# Editing a minibinder against an archaeal DUF2795 domain-containing protein

The target is a DUF2795 domain-containing protein from Archaea.

Target sequence: MTDDEAAPEAVYGVTFGPLKPALREHAYPVTKEELIEQYGGFELDHADGTDRLEAVLRRTDVATFREPQQVRDAILAVVGVDGTGNPVDPETVGRETGDWSRRSP

Starting binder sequence: SPPRYLVELRPDGTVTLTLPDGTEVRREGEPIERASRVTLRIPKAMLGLPEEQLRRYLAGNLSLRLDPRAAAAATDAIVDAIRQ

Folding the sequences together gives this model.
């Protein structure tokens, strides 16, 4: 569990948990298929329930991710909701959720 | 690179877990009908999940490539190796 969360920290209703550091530490560029192979079984809790990452990623039209925030934004575009319960806008997500740039250990 | 646990499943059912320090742990399992070698790179942060969630994560990933029985057996072997 990361130390940067407050109340069961949900970003647009989605709890990333250990997926966040996993994606930040992964090598890029990376295909959707590779992320599914390595992390597809991870369960994402979101406002409407729980979905496996594999199911969420298959609903995106992005084939290759160049940086971890692109993966985050794609996930939020599929299962994220704003404070009024509406789907999030991917461009707004990038501005409001901050930078997930990769970092060295 | 960040330290990770490397899990390799061979068609003969052998599970090899390589710890971040390079130590290898080997477990016998059931032969895998898909005949594919499956490799998982488990981030340290995922090992912090409660065991039930860790098992679901592992079984979920393995079931993408393996039948459910093989995935369950491999999950048990991986968790056993991690807990040692």
């Amino acid at each position: 569990m990361t130390d940067d969360e407050a109340a069961p920290e949900a970003v647009y209703g989605v709890t990333f948990g250990p997926l966040k550091p996993a994606l930040r530490e992964h090598a890029y560029p990376v295909t959707k298929e590779e992320l599914i192979e390595q992390y597809g079984g991870f369960e994402l809790d979101h406002a409407d329930g729980t979905d496996r990452l594999e199911a969420v990623l298959r609903r995106t039209d992005v084939a290759t991710f160049r940086e971890p925030q692109q993966v985050r934004d794609a996930i939020l575009a599929v299962v994220g909701v704003d404070g009024t319960g509406n789907p999030v806008d991917p461009e707004t997500v990038g501005r409001e959720t901050g930078d997930w740039s990769r970092r060295s250990p | 690179s960040p330290p990770r646990y490397l899990v390799e499943l061979r068609p003969d059912g052998t599970v090899t877990l390589t710890l971040p320090d390079g130590t290898e742990v080997r477990r016998e399992g059931e032969p895998i009908e898909r005949a594919s070698r499956v490799t998982l790179r488990i981030p340290k942060a995922m090992l912090g999940l409660p065991e039930e969630q860790l098992r679901r994560y592992l079984a979920g990933n393995l079931s993408l490539r393996l039948d459910p029985r093989a995935a369950a057996a491999a999950t048990d072997a991986i968790v056993d190796a991690i807990r040692q």

Every structure and binding outcome here comes from computation, and none has been measured.

1. The binder's Y57, on its second helix, hydrogen-bonds to the backbone of target Q38 and rests against target Y39 and F42. True or false: would Y57D outperform the starting design? False, it is predicted to underperform badly, and the edit is dropped. The candidate has no reliable bound position, probably because a short, charged aspartate cannot replace a ring lying against aromatic side chains.

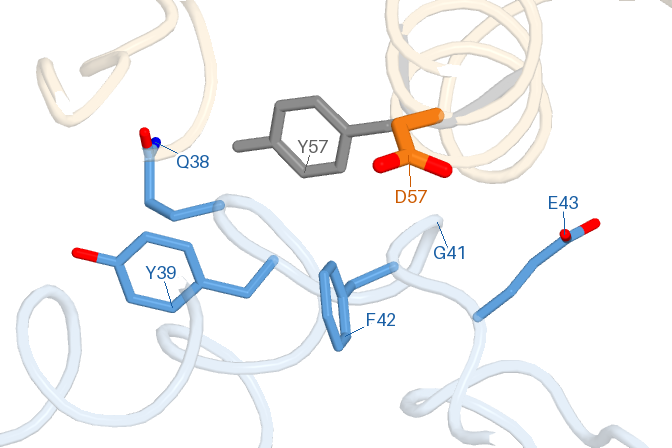
Y57D is laid onto the earlier design's pose, with the old side chain gray, the new one orange, and target Q38, Y39, G41, F42 and E43 blue. Dashes in these pictures mark polar contacts in a single prediction; only those that persist from model to model count as bonds in the text.

2. Binder L49 leans on target P18, while Y57 meets target Q38, Y39 and F42. Would L49I+Y57Q make the starting binder better? Probably not; predicted binding looks far worse, and neither edit stays. No dependable complex emerges. Loss of the ring at 57 is a plausible cause, though its effect cannot be separated from that of L49I.

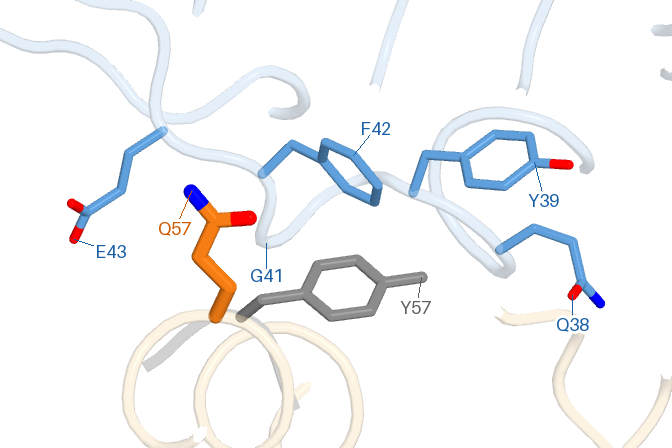
Y57Q is shown with target Q38, Y39, G41, F42 and E43.

3. The binder's first residue, S1, only grazes target P105. Does S1A give a better binder, a worse binder, or an equivalent one? Equivalent, by prediction, so the starting design remains the best design so far. Alanine brushes the same proline, which suggests that the serine hydroxyl contributes little here.

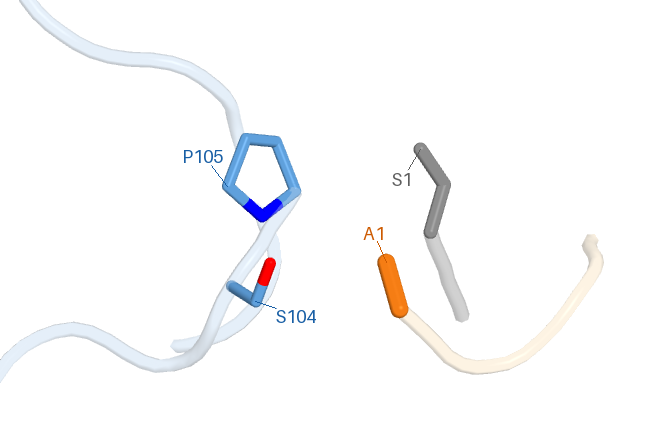
S1A is shown with target S104 and P105.

4. How does Y57V change binding, given the binder tyrosine's contacts with target Q38, Y39 and F42? It erodes predicted binding and is set aside. Valine still reaches target F42 but gives up Y39 and the hydrogen bond to Q38, and binder M46 loses target L19. A small nonpolar side chain apparently covers only part of the surface that a ring can.

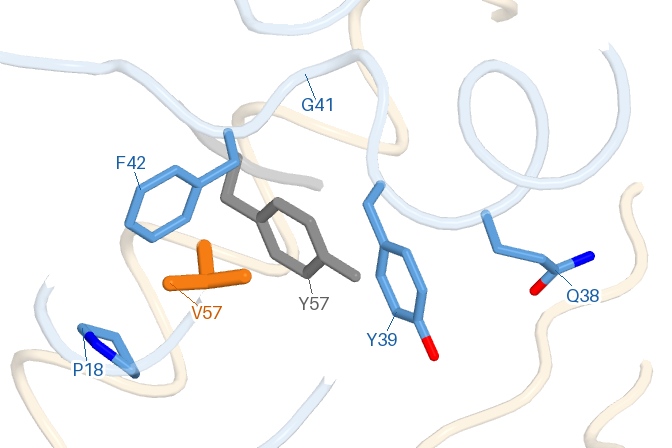
Y57V is shown with target P18, Q38, Y39, G41 and F42.

5. Binder R41 makes a backbone hydrogen bond to target Q38, and binder A45 sits against target P18 and P21. Is R41K+A45K a good idea or a bad idea for binding? A bad idea; computed binding drops sharply, and the starting design stands. The candidate finds no convincing placement. A charged lysine may suit the nonpolar prolines poorly, but either edit could be responsible.

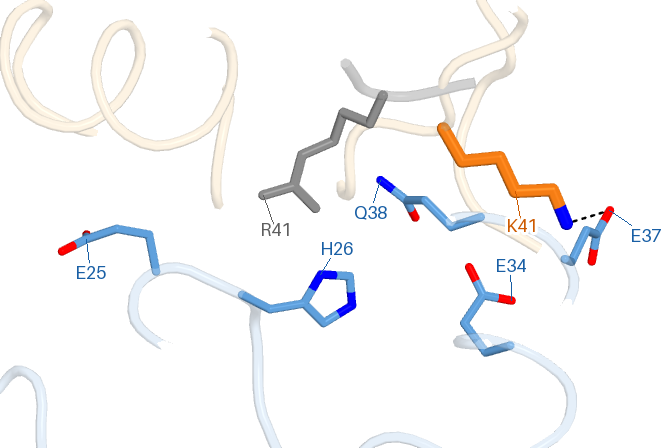
R41K is shown with target E25, H26, E34, E37 and Q38.

6. L40, on the binder's fourth strand, touches target Q38, and A45, on its first helix, touches target P18 and P21. True or false: would L40M+A45P outperform the best design so far? False, the two are predicted to tie, and the edits are left behind. M40 has no lasting contact, while P45 meets target P21 and A22. Binder M46 gains target Y39, but binder P43 loses target A22 and binder N61 loses target Y39. Gains and losses seem to cancel.

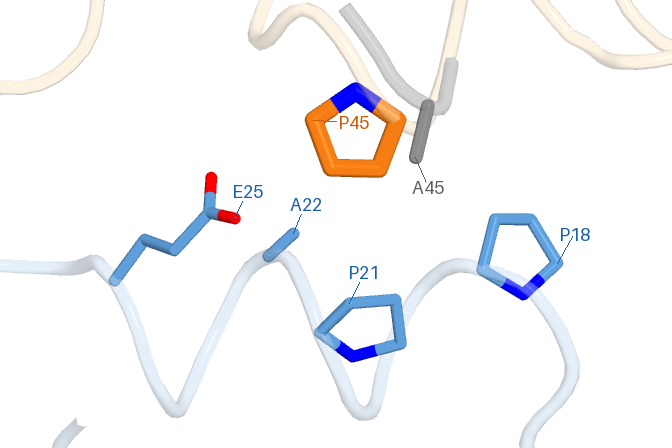
A45P is shown with target P18, P21, A22 and E25.

7. Binder Y57 bonds to the target's Q38 backbone and lies against its Y39 and F42. One helical turn away, binder N61 bonds to the backbone of target Q38, G40 and G41 and touches Y39. Would Y57F+N61Q make the binder better? Probably, yes; predicted binding improves, and this becomes the best design so far. F57 covers target Y39, G41 and F42, while Q61 bonds to the backbone of target E37, G40 and G41. Among other shifts, binder R4 gains a hydrogen bond to target Q38, and binder R41 trades its bond there for a salt bridge with target E34. The tyrosine hydroxyl appears dispensable, though neither edit can be credited alone.

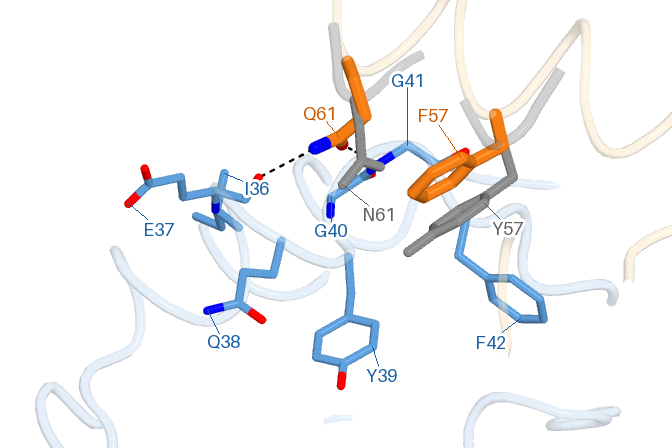
Y57F+N61Q is shown with target I36, E37, Q38, Y39, G40, G41 and F42.

8. R4, on the binder's first strand, now touches and hydrogen-bonds to target Q38. Is the R4I candidate a better binder, a worse binder, or equivalent? A better binder, as modelled, and the edit is carried forward. I4 merely skims target Q38. Elsewhere, binder S63 gains a hydrogen bond to target R52, and binder R41 loses its salt bridge with target E34. These contacts do not clearly explain the gain; isoleucine's preference for strands may help.

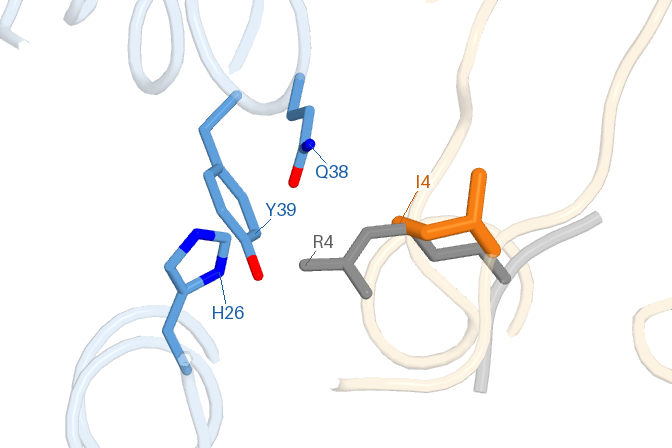
R4I is shown with target H26, Q38 and Y39.

9. Binder L19 has no regular contact with the target, binder A45 now just brushes target A22, and binder M46 rests on target Y39 and F42. How does L19A+A45I+M46F change binding? It boosts predicted binding, and all three edits are kept. A19 still has no lasting partner, I45 meets target P18, and F46 spans target P18, L19, A22, Y39 and F42. Binder S1 and P2 also engage target E25, while some other contacts lapse. The new ring plausibly fills a nonpolar patch more fully than methionine, although its share of the gain is not isolated.

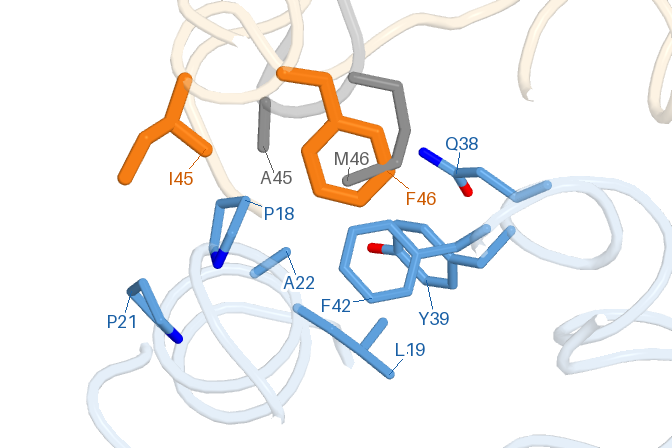
A45I+M46F is shown with target P18, L19, P21, A22, Q38, Y39 and F42.

10. In the binder, S1 shares a backbone hydrogen bond with target E25, F57 covers target Y39, G41 and F42, and Q61 bonds to the backbone of target E37, Q38, G40 and G41. Is S1K+F57D+Q61K a good idea or a bad idea? A bad idea; expected affinity falls steeply, and the candidate is discarded. Its position on the target is unresolved. Aspartate at 57 is damaging by itself in candidate 1, so it may be enough to explain this.

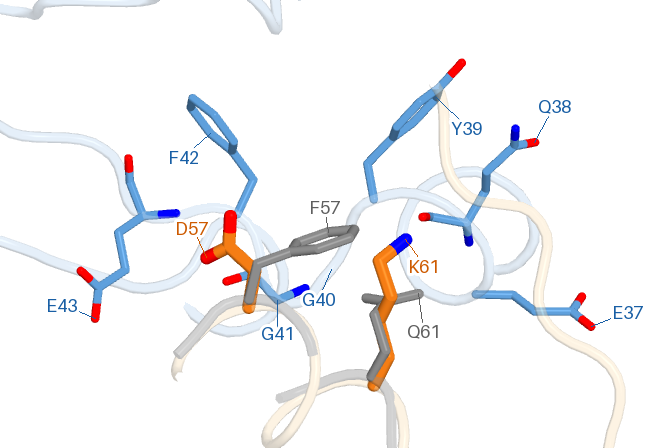
F57D+Q61K is laid onto the earlier design's pose beside target E37, Q38, Y39, G40, G41, F42 and E43.

11. Binder F46 nestles among target P18, L19, A22, Y39 and F42. True or false: would F46H outperform the best design so far? False, it is predicted to underperform by a wide margin, so phenylalanine stays. No trustworthy bound arrangement appears. Histidine is also a flat ring, but smaller and more polar, which suggests that this patch needs hydrophobic bulk more than ring shape alone.

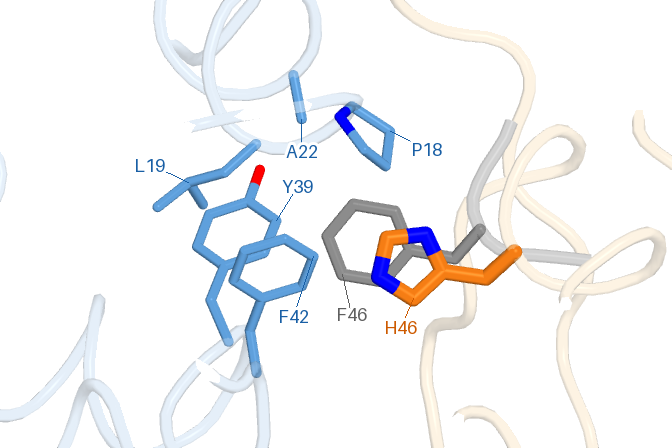
F46H is laid onto the earlier design's pose beside target P18, L19, A22, Y39 and F42.

12. Binder F57 lies over target Y39, G41 and F42, and binder Q61 bonds to the neighboring target backbone. Would F57L+Q61M make the binder better? Probably not; modelled binding looks much worse, and both edits are rejected. The complex is too uncertain to read contacts from. Both replacements are nonpolar, so greasiness alone seems insufficient when the ring and the amide are removed together.

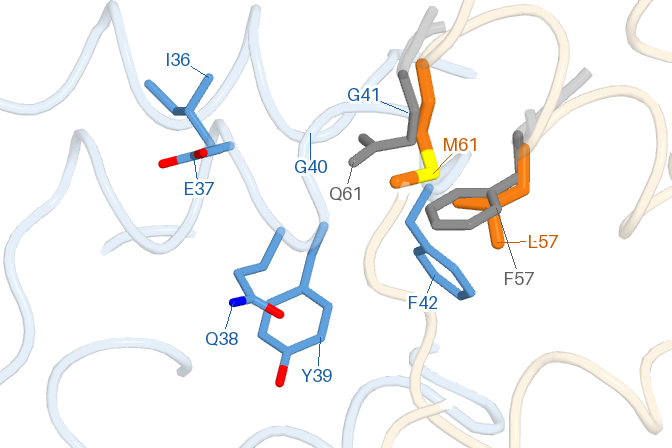
F57L+Q61M is shown with target I36, E37, Q38, Y39, G40, G41 and F42.

13. The binder's Q61 hydrogen-bonds to the backbone of target E37, Q38, G40 and G41. Does Q61V alone give a better, worse or equivalent binder? An equivalent one, by prediction, and Q61 is retained. Valine sits against target G40 without those bonds. Binder R41 and L64 gain contacts with target Q38 and E54, respectively, while binder P2 loses target A22 and binder R65 loses its bond to target E37. New packing may offset the losses. The amide thus looks optional, pointing to F57L as the likelier problem in candidate 12.

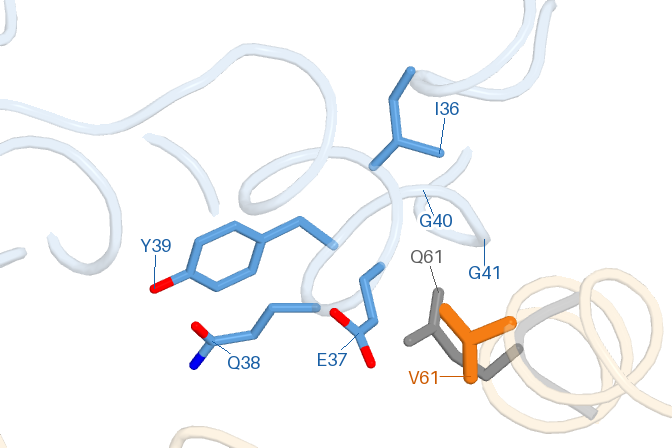
Q61V is shown with target I36, E37, Q38, Y39, G40 and G41.

14. In the binder, P2 touches target A22 and E25, F46 fills the patch around target L19, and F57 covers target Y39, G41 and F42. How does P2L+F46E+F57Y change binding? It severely erodes predicted binding, and none of the edits is kept. No credible docking remains. Since the starting design accommodates tyrosine at 57, the likeliest cause is glutamate's charge in the nonpolar patch, though P2L may contribute.

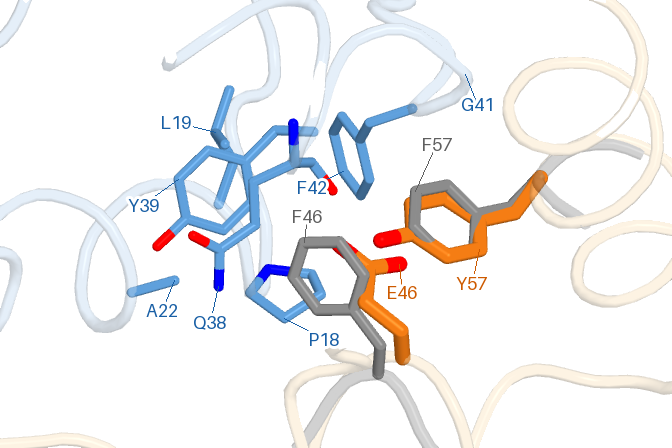
F46E+F57Y is laid onto the earlier design's pose beside target P18, L19, A22, Q38, Y39, G41 and F42.

15. Binder P3 lightly touches target E25, binder P43 rests on target Y39, and binder F46 contacts target P18, L19, A22, Y39 and F42. Is P3A+P43D+F46W a good idea or a bad idea? Neither, really. Computed binding holds steady, and the best design so far is unchanged. A3 has no lasting contact, D43 hydrogen-bonds to target Q38 and Y39, and W46 keeps the phenylalanine's partners except target A22. Binder I45 picks up target P21 and A22, while a few other contacts slip. The patch apparently accepts a larger, mostly nonpolar ring.

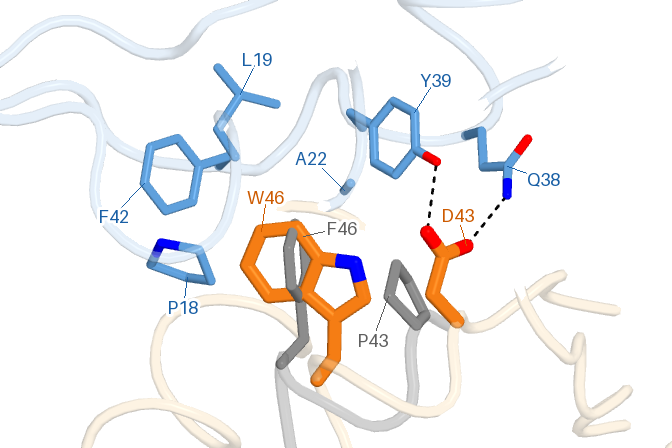
P43D+F46W is shown with target P18, L19, A22, Q38, Y39 and F42.

16. On the binder, R41 grazes target Q38, P43 meets target Y39, and F46 reaches from target P18 across to F42. True or false: would R41L+P43Y+F46V outperform the best design so far? False, it is expected to underperform greatly and is not adopted. It has no well-defined binding mode. Valine may be too small for the patch, or tyrosine too bulky at 43; the combined edits leave this open.

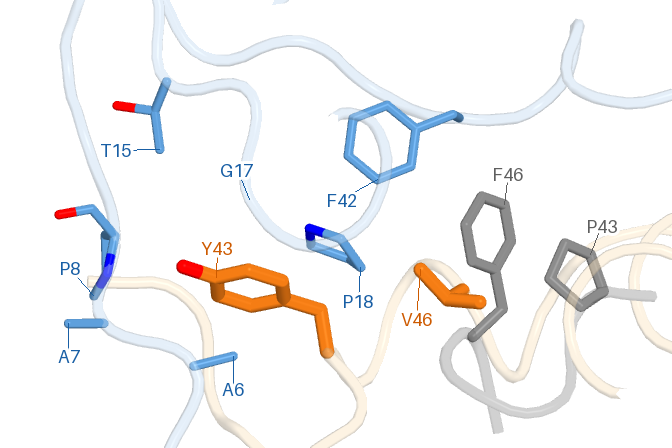
P43Y+F46V is shown with target A6, A7, P8, T15, G17, P18 and F42.

17. Binder I45 leans on target P18, binder F57 covers target Y39, G41 and F42, and binder Q61 bonds to the nearby target backbone. Would I45Y+F57H+Q61F make the binder better? Probably not; predicted binding looks far weaker, and the edits are dropped. The binder cannot be placed with any certainty. Polar histidine may be a poor substitute at 57, and the added rings may crowd the interface.

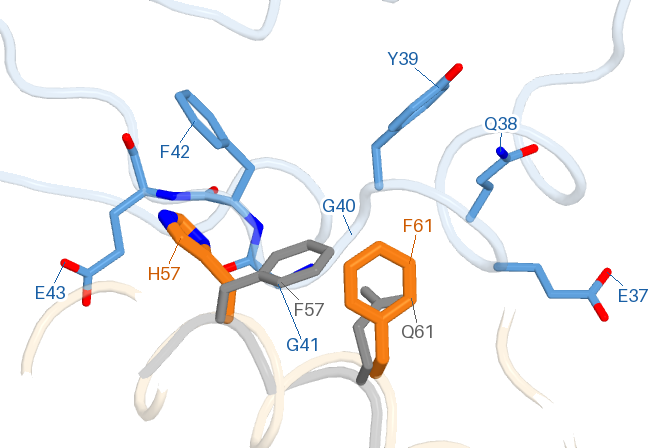
F57H+Q61F is laid onto the earlier design's pose beside target E37, Q38, Y39, G40, G41, F42 and E43.

18. The binder's S1 pairs backbone to backbone with target E25, its I4 skims target Q38, and its I45 rests on target P18. Is S1A+I4P+I45S a better binder, a worse binder, or equivalent? A much worse binder, as modelled, so it is not kept. S45 bonds to the backbone of target P18 and touches P18 and P21. However, A1 only brushes target E25 and P105, P4 has no stable contact, and binder P2 loses target A22 and E25. Proline may distort the first strand, and serine offers less nonpolar surface, but neither effect is isolated.

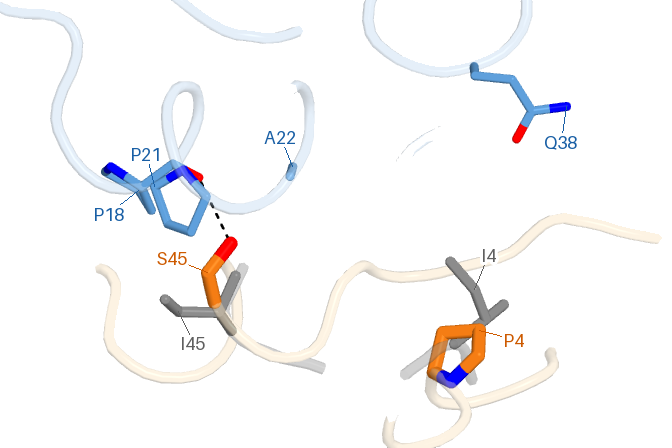
I4P+I45S is shown with target P18, P21, A22 and Q38.

The best design overall is candidate 9, which carries R4I+L19A+A45I+M46F+Y57F+N61Q. It is predicted to bind far better than the starting design, with a confidently modelled interface.

Final binder sequence: SPPIYLVELRPDGTVTLTAPDGTEVRREGEPIERASRVTLRIPKIFLGLPEEQLRRFLAGQLSLRLDPRAAAAATDAIVDAIRQ

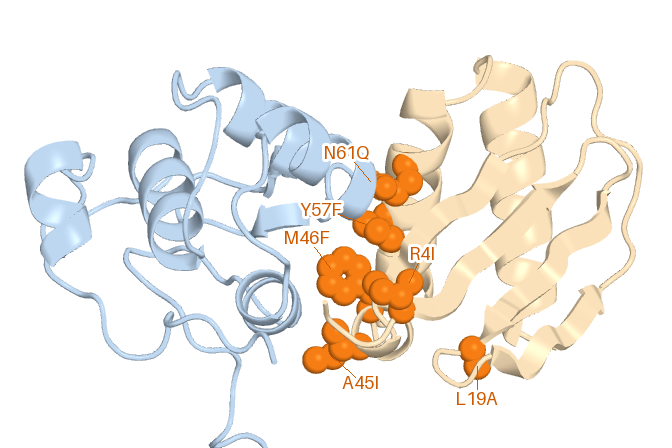
The whole final complex is shown with the target pale blue, the binder pale orange, and side chains that differ from the start as orange spheres.

The predictions favor a binder anchored by large hydrophobic side chains at 46 and 57. Position 46 suits phenylalanine, and tolerates tryptophan, against the target patch formed by P18, L19, A22, Y39 and F42. Position 57 suits phenylalanine, or tyrosine in the starting design, against target Y39 and F42.

Around these anchors, the favored design places its nonpolar I45 and L49 on target P18, P43 on target Y39 and L64 on target I36, and its R56 forms a salt bridge with target E43. Glutamine at binder position 61 bonds to the target backbone, although valine does about as well. Isoleucine is preferred to arginine at binder position 4 despite making little contact.

The predictions argue against small, charged or strongly polar side chains at 46 and 57, including histidine. On weaker evidence from combined edits, they also discourage leucine at 57 and proline at 4.